Interviewer: The target is an anti-sigma factor antagonist from Bacteroidota, possibly a single domain of it: MNITESKAGEINIVSIEGRLDTTNYGELEHHLSSLTDNDEVQILLDLSQLEYISSSGLRILLMFLKKIKAAEGRFMLCSMSNDIKEIFEISGFINIFEIFDDQEAALK

The starting minibinder is: SIKEYLQEMISLFERMAKVSPDQKERLYKMIEIVKNAKDTKESFKRALEEIMKHQSEILKAMKLNLSDEFLELLIELYFPISEIRQLLKEMPN

Designer: All the structures and binding changes here are computed predictions rather than measurements.

Interviewer: Take L66M+L71F. The binder's Leu66, in a loop, packs on the target's Leu62, and Leu71, in helix 4, on the target's Arg59. What happens?

Designer: The pair is expected to hurt. Phe71 moves onto Leu62, while Met66 only grazes the target's Lys66. The binder's Leu59 also loses the target's Phe93, so the larger side chains may disturb packing nearby. The starting design remains the baseline.

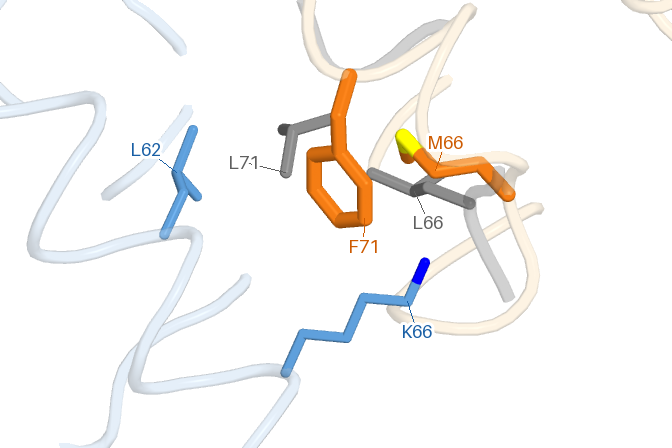
L66M+L71F near the target's Leu62 and Lys66, with old side chains gray, new ones orange and target residues blue. In every panel, a dashed line is a polar contact in that particular model; the text goes by what most predictions agree on, which may be fewer bonds.

Interviewer: What about I81M? Ile81, in binder helix 4, rests on the target's Ile90.

Designer: The modelled interface improves, and this becomes the baseline. Met81 still touches Ile90, but the binder shifts: its Asp68 and Leu71 reach the target's Lys66, and its Ile75 meets Arg59, though some other contacts go. A flexible, unbranched side chain may let the helix settle better.

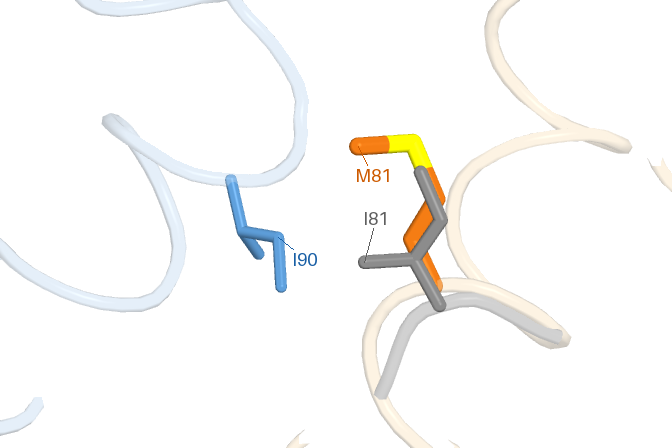
I81M beside the target's Ile90.

Interviewer: S56G+K60R changes helix 3. Ser56 hydrogen-bonds to the target's Asn95, which Lys60 hardly reaches.

Designer: That is a predicted gain, and both mutations are kept. Arg60 takes over the hydrogen bond, while Gly56 barely meets Asn95. Arginine's long reach and multiple donors plausibly suit that amide, but the two effects can't be separated.

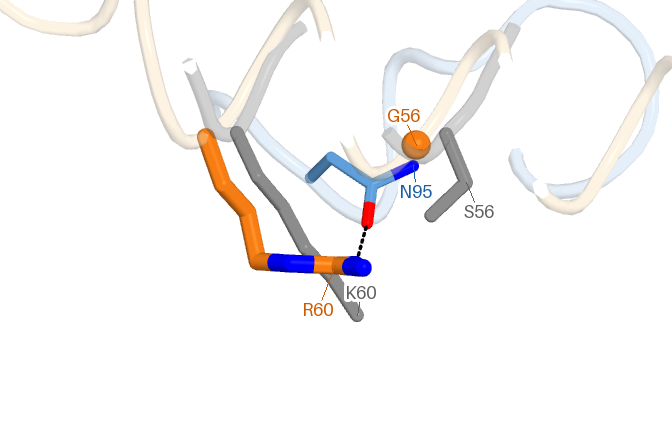
S56G+K60R around the target's Asn95.

Interviewer: And E72L+M81F, in helix 4? Glu72 forms a salt bridge with the target's Arg59, and Met81 packs on Ile90.

Designer: The modelled interface deteriorates sharply. Leu72 touches Arg59 but cannot pair with its charge. Phe81 stays on Ile90, while the binder's Leu48 and Met52 come off it. The lost salt bridge, crowding by the ring, or both could be responsible.

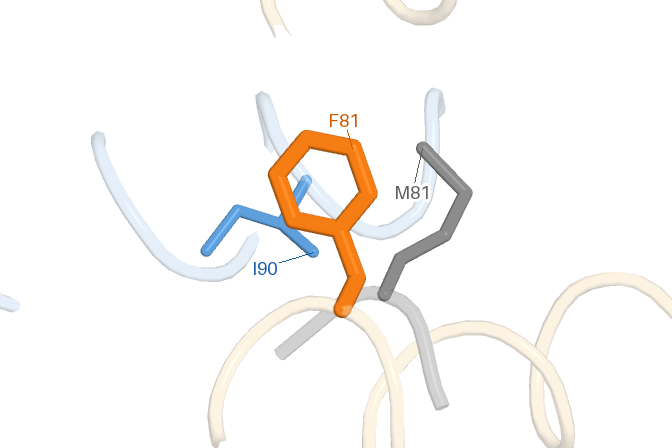
M81F against the target's Ile90.

Interviewer: In Q55E+R85H, the binder's Gln55 starts out skimming target residues Glu89 to Gly92. Its Arg85 packs on Glu86 and Ile90 and forms a salt bridge with Glu86.

Designer: The prediction is essentially unchanged, so the baseline stays. Glu55 packs on Gly92. His85 keeps both packing contacts and hydrogen-bonds to Glu86, which may make up for the salt bridge.

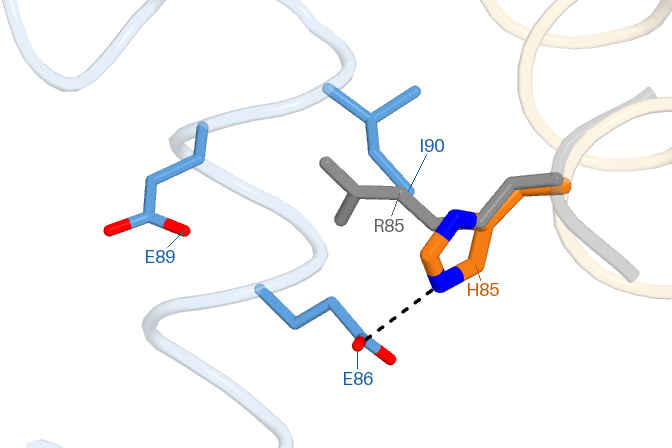
R85H with the target's Glu86, Glu89 and Ile90.

Interviewer: How does L59Y+E72A fare? Leu59, in helix 3, lies on the target's Gly92 and Ile96, and Glu72 pairs with the target's Arg59.

Designer: It is expected to hurt badly. Tyr59 keeps those contacts and adds a hydrogen bond to the backbone of Ser91, but Ala72 has no lasting contact, and the binder's Ile75 loses Phe93. Both variants that remove Glu72 do poorly, hinting that its charge matters, though neither isolates it.

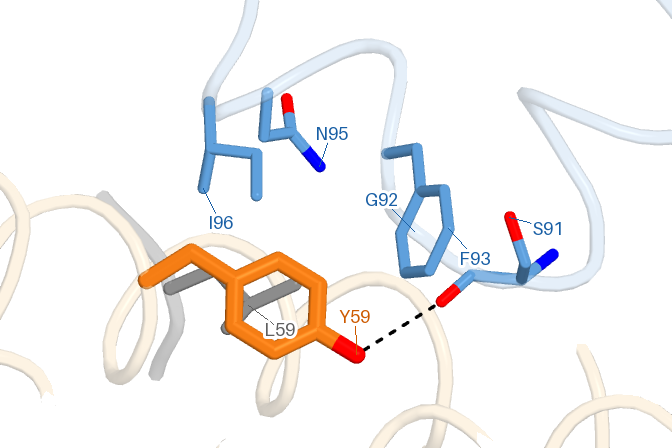
L59Y among the target's Ser91, Gly92, Phe93, Asn95 and Ile96.

Interviewer: L59F+L74I again replaces the leucine on Gly92 and Ile96, along with Leu74, which packs on the target's Phe93 from helix 4.

Designer: A large predicted loss follows. Phe59 spreads over Ser91, Gly92, Phe93 and Ile96, and Ile74 moves to Ser91. Meanwhile, the binder's Asp68 and Leu71 let go of the target's Lys66. The extra local packing may come at the cost of fit elsewhere.

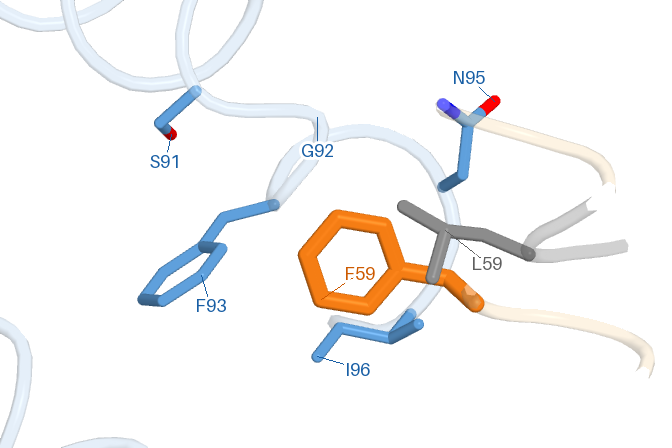
L59F among the target's Ser91, Gly92, Phe93, Asn95 and Ile96.

Interviewer: What of L71M+M81V? Leu71 now touches the target's Leu62 and Lys66, and Met81 touches Ile90.

Designer: The modelled interface deteriorates markedly. Met71 lies on the target's Arg59 and Leu62, and Val81 still meets Ile90, but the binder shifts. Its Arg60 loses the bond to Asn95, and its Asp68 trades Lys66 for Arg59. Short, branched valine may undo what methionine offered, although Met71 could contribute too.

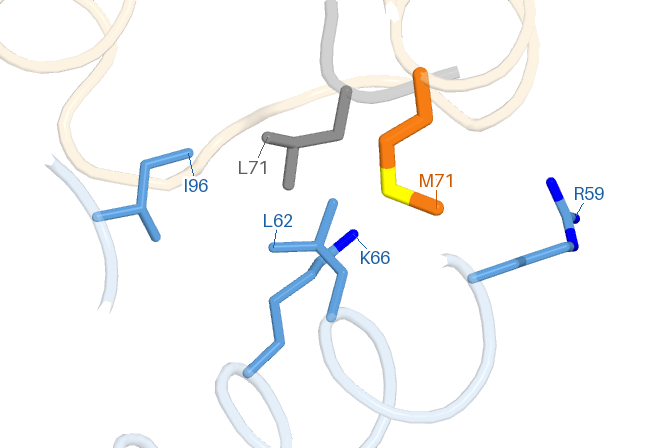
L71M near the target's Arg59, Leu62, Lys66 and Ile96.

Interviewer: L71E+K89R changes that same leucine on Leu62 and Lys66, plus Lys89 in helix 4, which forms a salt bridge with the target's Glu86.

Designer: This is expected to help, and it becomes the baseline. Glu71 keeps both contacts and adds a salt bridge to Lys66, replacing the one from the binder's Asp68. Arg89 holds Glu86, while the binder's Arg85 loses its salt bridge there. Glutamate probably suits a spot where a greasy side chain adjoins a positive charge, but the credit belongs to the pair.

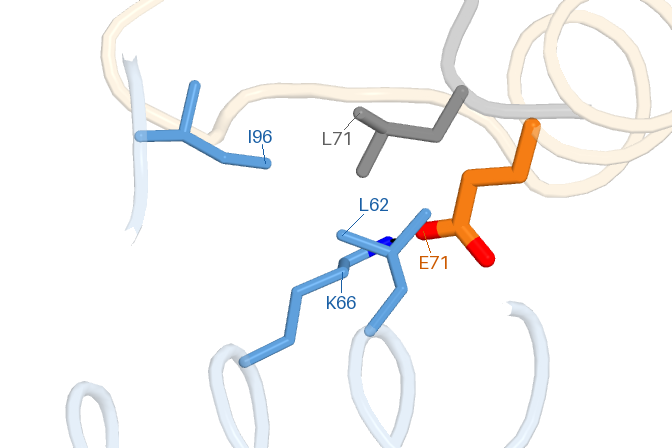
L71E near the target's Leu62, Lys66 and Ile96.

Interviewer: Consider D22S+Y78F. Asp22 is in a binder loop with no stable target contact. Tyr78, in helix 4, packs on the target's Leu58, Ile87, Ile90 and Ser91.

Designer: The prediction hardly moves, and neither mutation is kept. Ser22 makes no stable contact either, and Phe78 retains all four partners and adds the target's Ser55. The ring seems to matter more than the hydroxyl on this mostly hydrophobic patch.

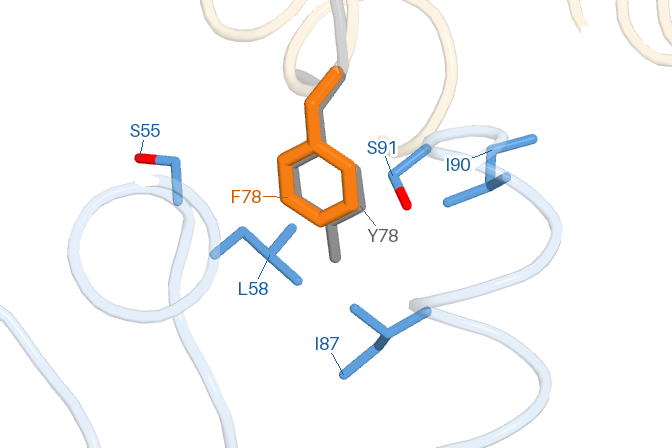
Y78F with the target's Ser55, Leu58, Ile87, Ile90 and Ser91.

Interviewer: And L48A+Q55S, in helix 3? Leu48 packs on the target's Ile90. Gln55 now lies against Gly92 and hydrogen-bonds to the backbones of Ser91 and Gly92.

Designer: The predicted loss is large. Neither new residue keeps a steady hold on the target, and the binder's Tyr78 comes off Ile90 too. Both side chains are probably too short to span the gap.

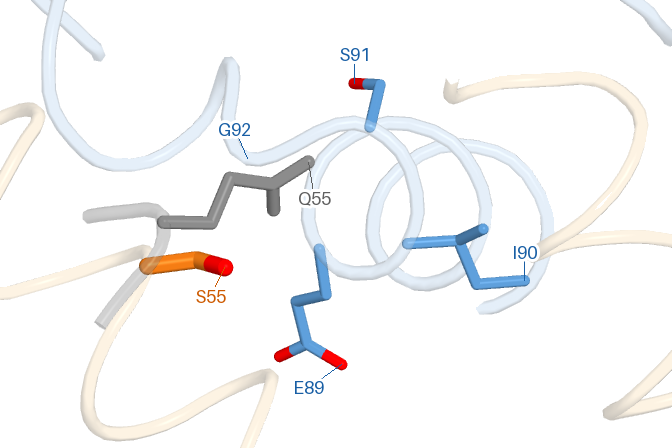
Q55S opposite the target's Glu89, Ile90, Ser91 and Gly92.

Interviewer: What does L74M do? In this baseline, Leu74 only brushes the target's Ser91 and Phe93.

Designer: It is expected to hurt considerably. Met74 packs on Phe93, but the binder's Leu48 loses Ile90, Gln55 loses its bond to Gly92, and Leu66 loses its backbone bond to the target's Lys66. Leucine may help position the binder despite touching so little.

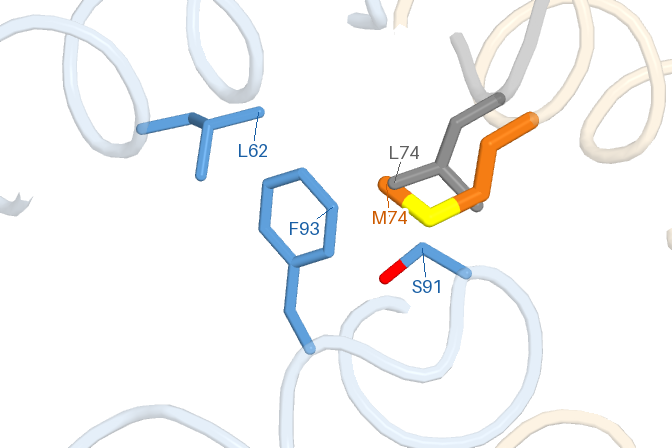
L74M near the target's Leu62, Ser91 and Phe93.

Interviewer: In G56D+L59V, the binder's Gly56 starts just within reach of the target's Asn95, and Leu59 covers Gly92 and Ile96.

Designer: The modelled interface deteriorates substantially. Asp56 hydrogen-bonds to Asn95, while the binder's Arg60 stops doing so. Val59 keeps only Ile96. Competition for Asn95 or valine's shorter reach might explain it.

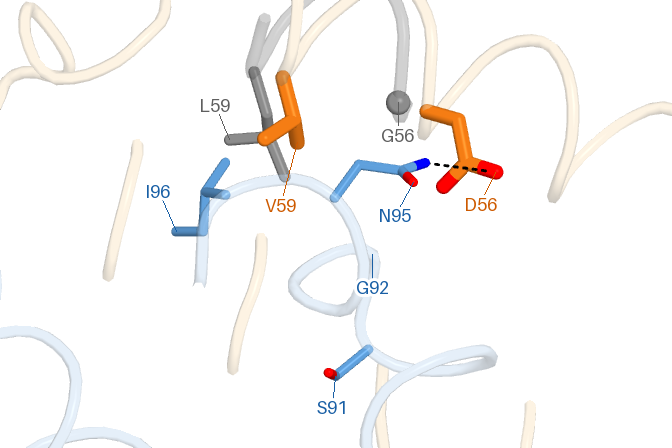
G56D+L59V with the target's Ser91, Gly92, Asn95 and Ile96.

Interviewer: How about L59G+L66I? Besides Leu59 on Gly92 and Ile96, it changes Leu66, whose backbone hydrogen-bonds to the target's Lys66.

Designer: That brings a heavy predicted loss. Gly59 makes only glancing contacts. Ile66 packs on Ile96 instead of bonding to Lys66, and the binder's Leu64 loses Ile96. Removing the side chain at 59 probably leaves a hole, and the loop's repacking may add to the cost.

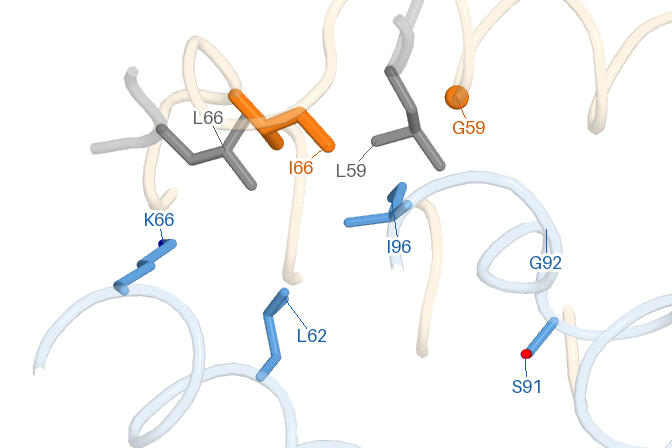
L59G+L66I near the target's Leu62, Lys66, Ser91, Gly92 and Ile96.

Interviewer: Take R85L. Arg85 now packs on the target's Ile90 and hydrogen-bonds to the backbone of Glu86.

Designer: It is expected to hurt. Leu85 keeps Ile90 but cannot make the side-chain hydrogen bond, and the binder's Leu48, Met52 and Tyr78 each lose a contact. Since histidine was tolerated in an earlier pair, this position seems to favor a polar group near Glu86.

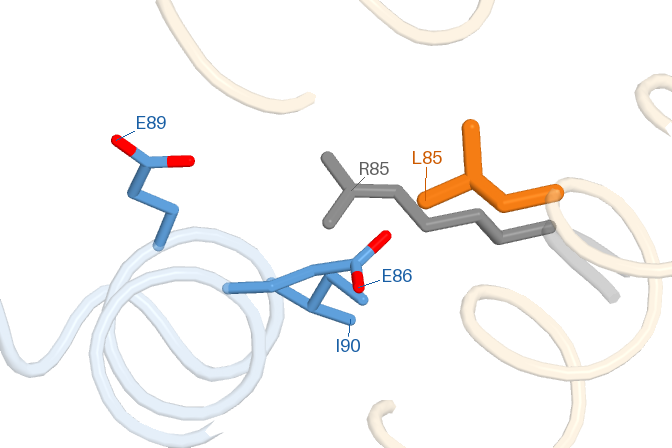
R85L with the target's Glu86, Glu89 and Ile90.

Interviewer: What about I75W+R89N? Ile75, in helix 4, packs on the target's Leu58, Arg59 and Phe93, and Arg89 pairs with Glu86.

Designer: The modelled interface deteriorates steeply. Trp75 has the same three partners, while Asn89 scarcely reaches Glu86. The binder's Arg85 picks up that salt bridge, but Arg60 loses its hydrogen bond to Asn95. Tryptophan may be too bulky here, and the lost charge could also count.

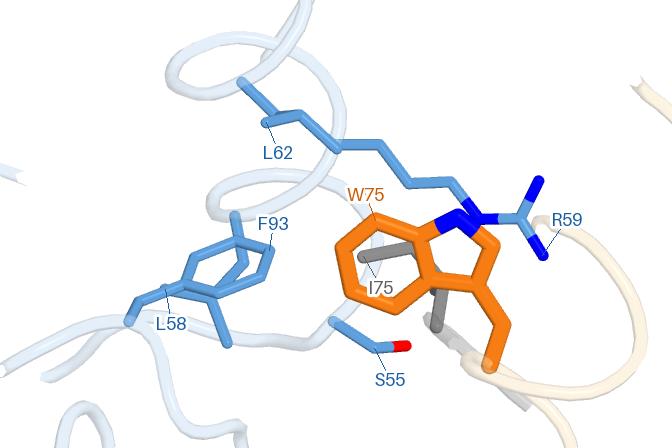
I75W among the target's Ser55, Leu58, Arg59, Leu62 and Phe93.

Interviewer: And G56D alone, replacing the glycine that grazes the target's Asn95?

Designer: Even alone, it gives a large predicted loss. Asp56 hydrogen-bonds to Asn95, but the binder's Gln55 loses its bond to the backbone of Gly92. Arg60 keeps its bond this time, so competition for Asn95 cannot be the whole explanation. Aspartate's size or charge may simply fit this spot poorly.

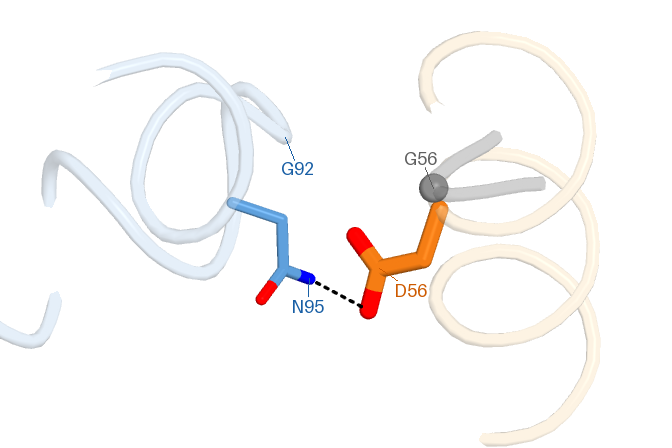
G56D beside the target's Gly92 and Asn95.

Interviewer: In E71A+L74R, Glu71 starts on the target's Leu62 and Lys66, with a salt bridge to the latter, and Leu74 lightly touches Ser91 and Phe93.

Designer: The pair is expected to hurt severely. Ala71 gives up both partners and just brushes Phe93. Arg74 packs on Phe93 and bonds to the backbone of Ser91, while the binder's Gln55 rearranges its hydrogen bonds. Losing the salt bridge and putting a charge against a hydrophobic ring are both plausible costs.

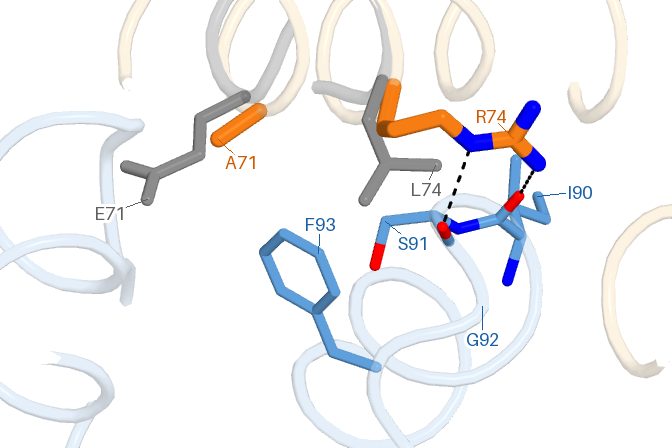
E71A+L74R with the target's Ile90, Ser91, Gly92 and Phe93.

Interviewer: What comes of R85M+R89N? Arg85 touches the target's Ile90 and bonds to the Glu86 backbone, and Arg89 pairs with the Glu86 side chain.

Designer: It is a predicted loss. Met85 retains Ile90, but Asn89 barely meets Glu86, which likely leaves that acid without a good partner. The baseline stays.

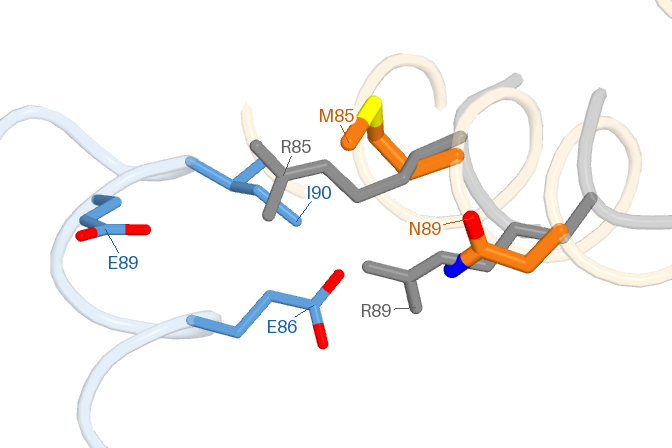
R85M+R89N near the target's Glu86, Glu89 and Ile90.

Interviewer: Which design comes out best overall?

Designer: The one carrying S56G+K60R+L71E+I81M+K89R. Its modelled interface is confident, and it is predicted to bind far better than the start: SIKEYLQEMISLFERMAKVSPDQKERLYKMIEIVKNAKDTKESFKRALEEIMKHQGEILRAMKLNLSDEFEELLIELYFPMSEIRQLLREMPN

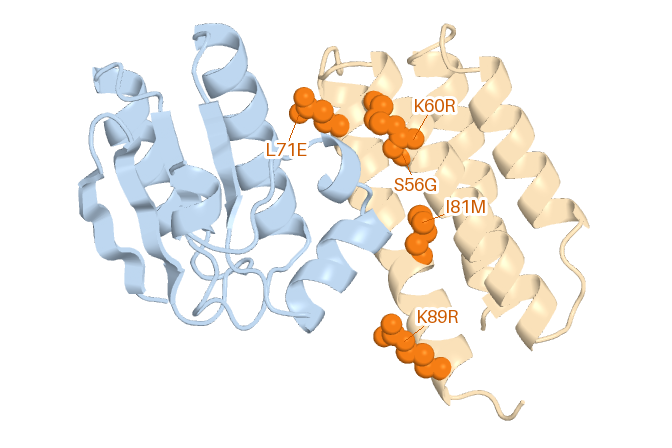
The final complex, with the target pale blue, the binder pale orange and the changed side chains as orange spheres.

Interviewer: So what does this target want from a binder?

Designer: The predictions favor a closely fitted hydrophobic center. The binder's Leu48, Met52 and Met81 surround the target's Ile90. An aromatic ring at binder position 78 covers Leu58 and Ile87, Ile75 meets Phe93, and Leu59 and Leu64 cover Ile96. Leucine is favored at 74, despite its light contact.

Around that center, they favor polar side chains with enough reach: Gln55 for the target's backbone at Ser91 and Gly92, Arg60 for Asn95, and Glu71 for Lys66. The target's Glu86 is best served by Arg89 and a hydrogen-bonding residue at 85. Glu72, opposite the target's Arg59 in earlier baselines, also looks worth keeping.

They disfavor aspartate at binder position 56, methionine at 74 and a purely hydrophobic side chain at 85. Larger or smaller replacements at 59, tryptophan at 75, and phenylalanine or valine at 81 also look unfavorable, though those appear only in pairs. A new contact is not enough in these models, since it often comes with the loss of others across the interface.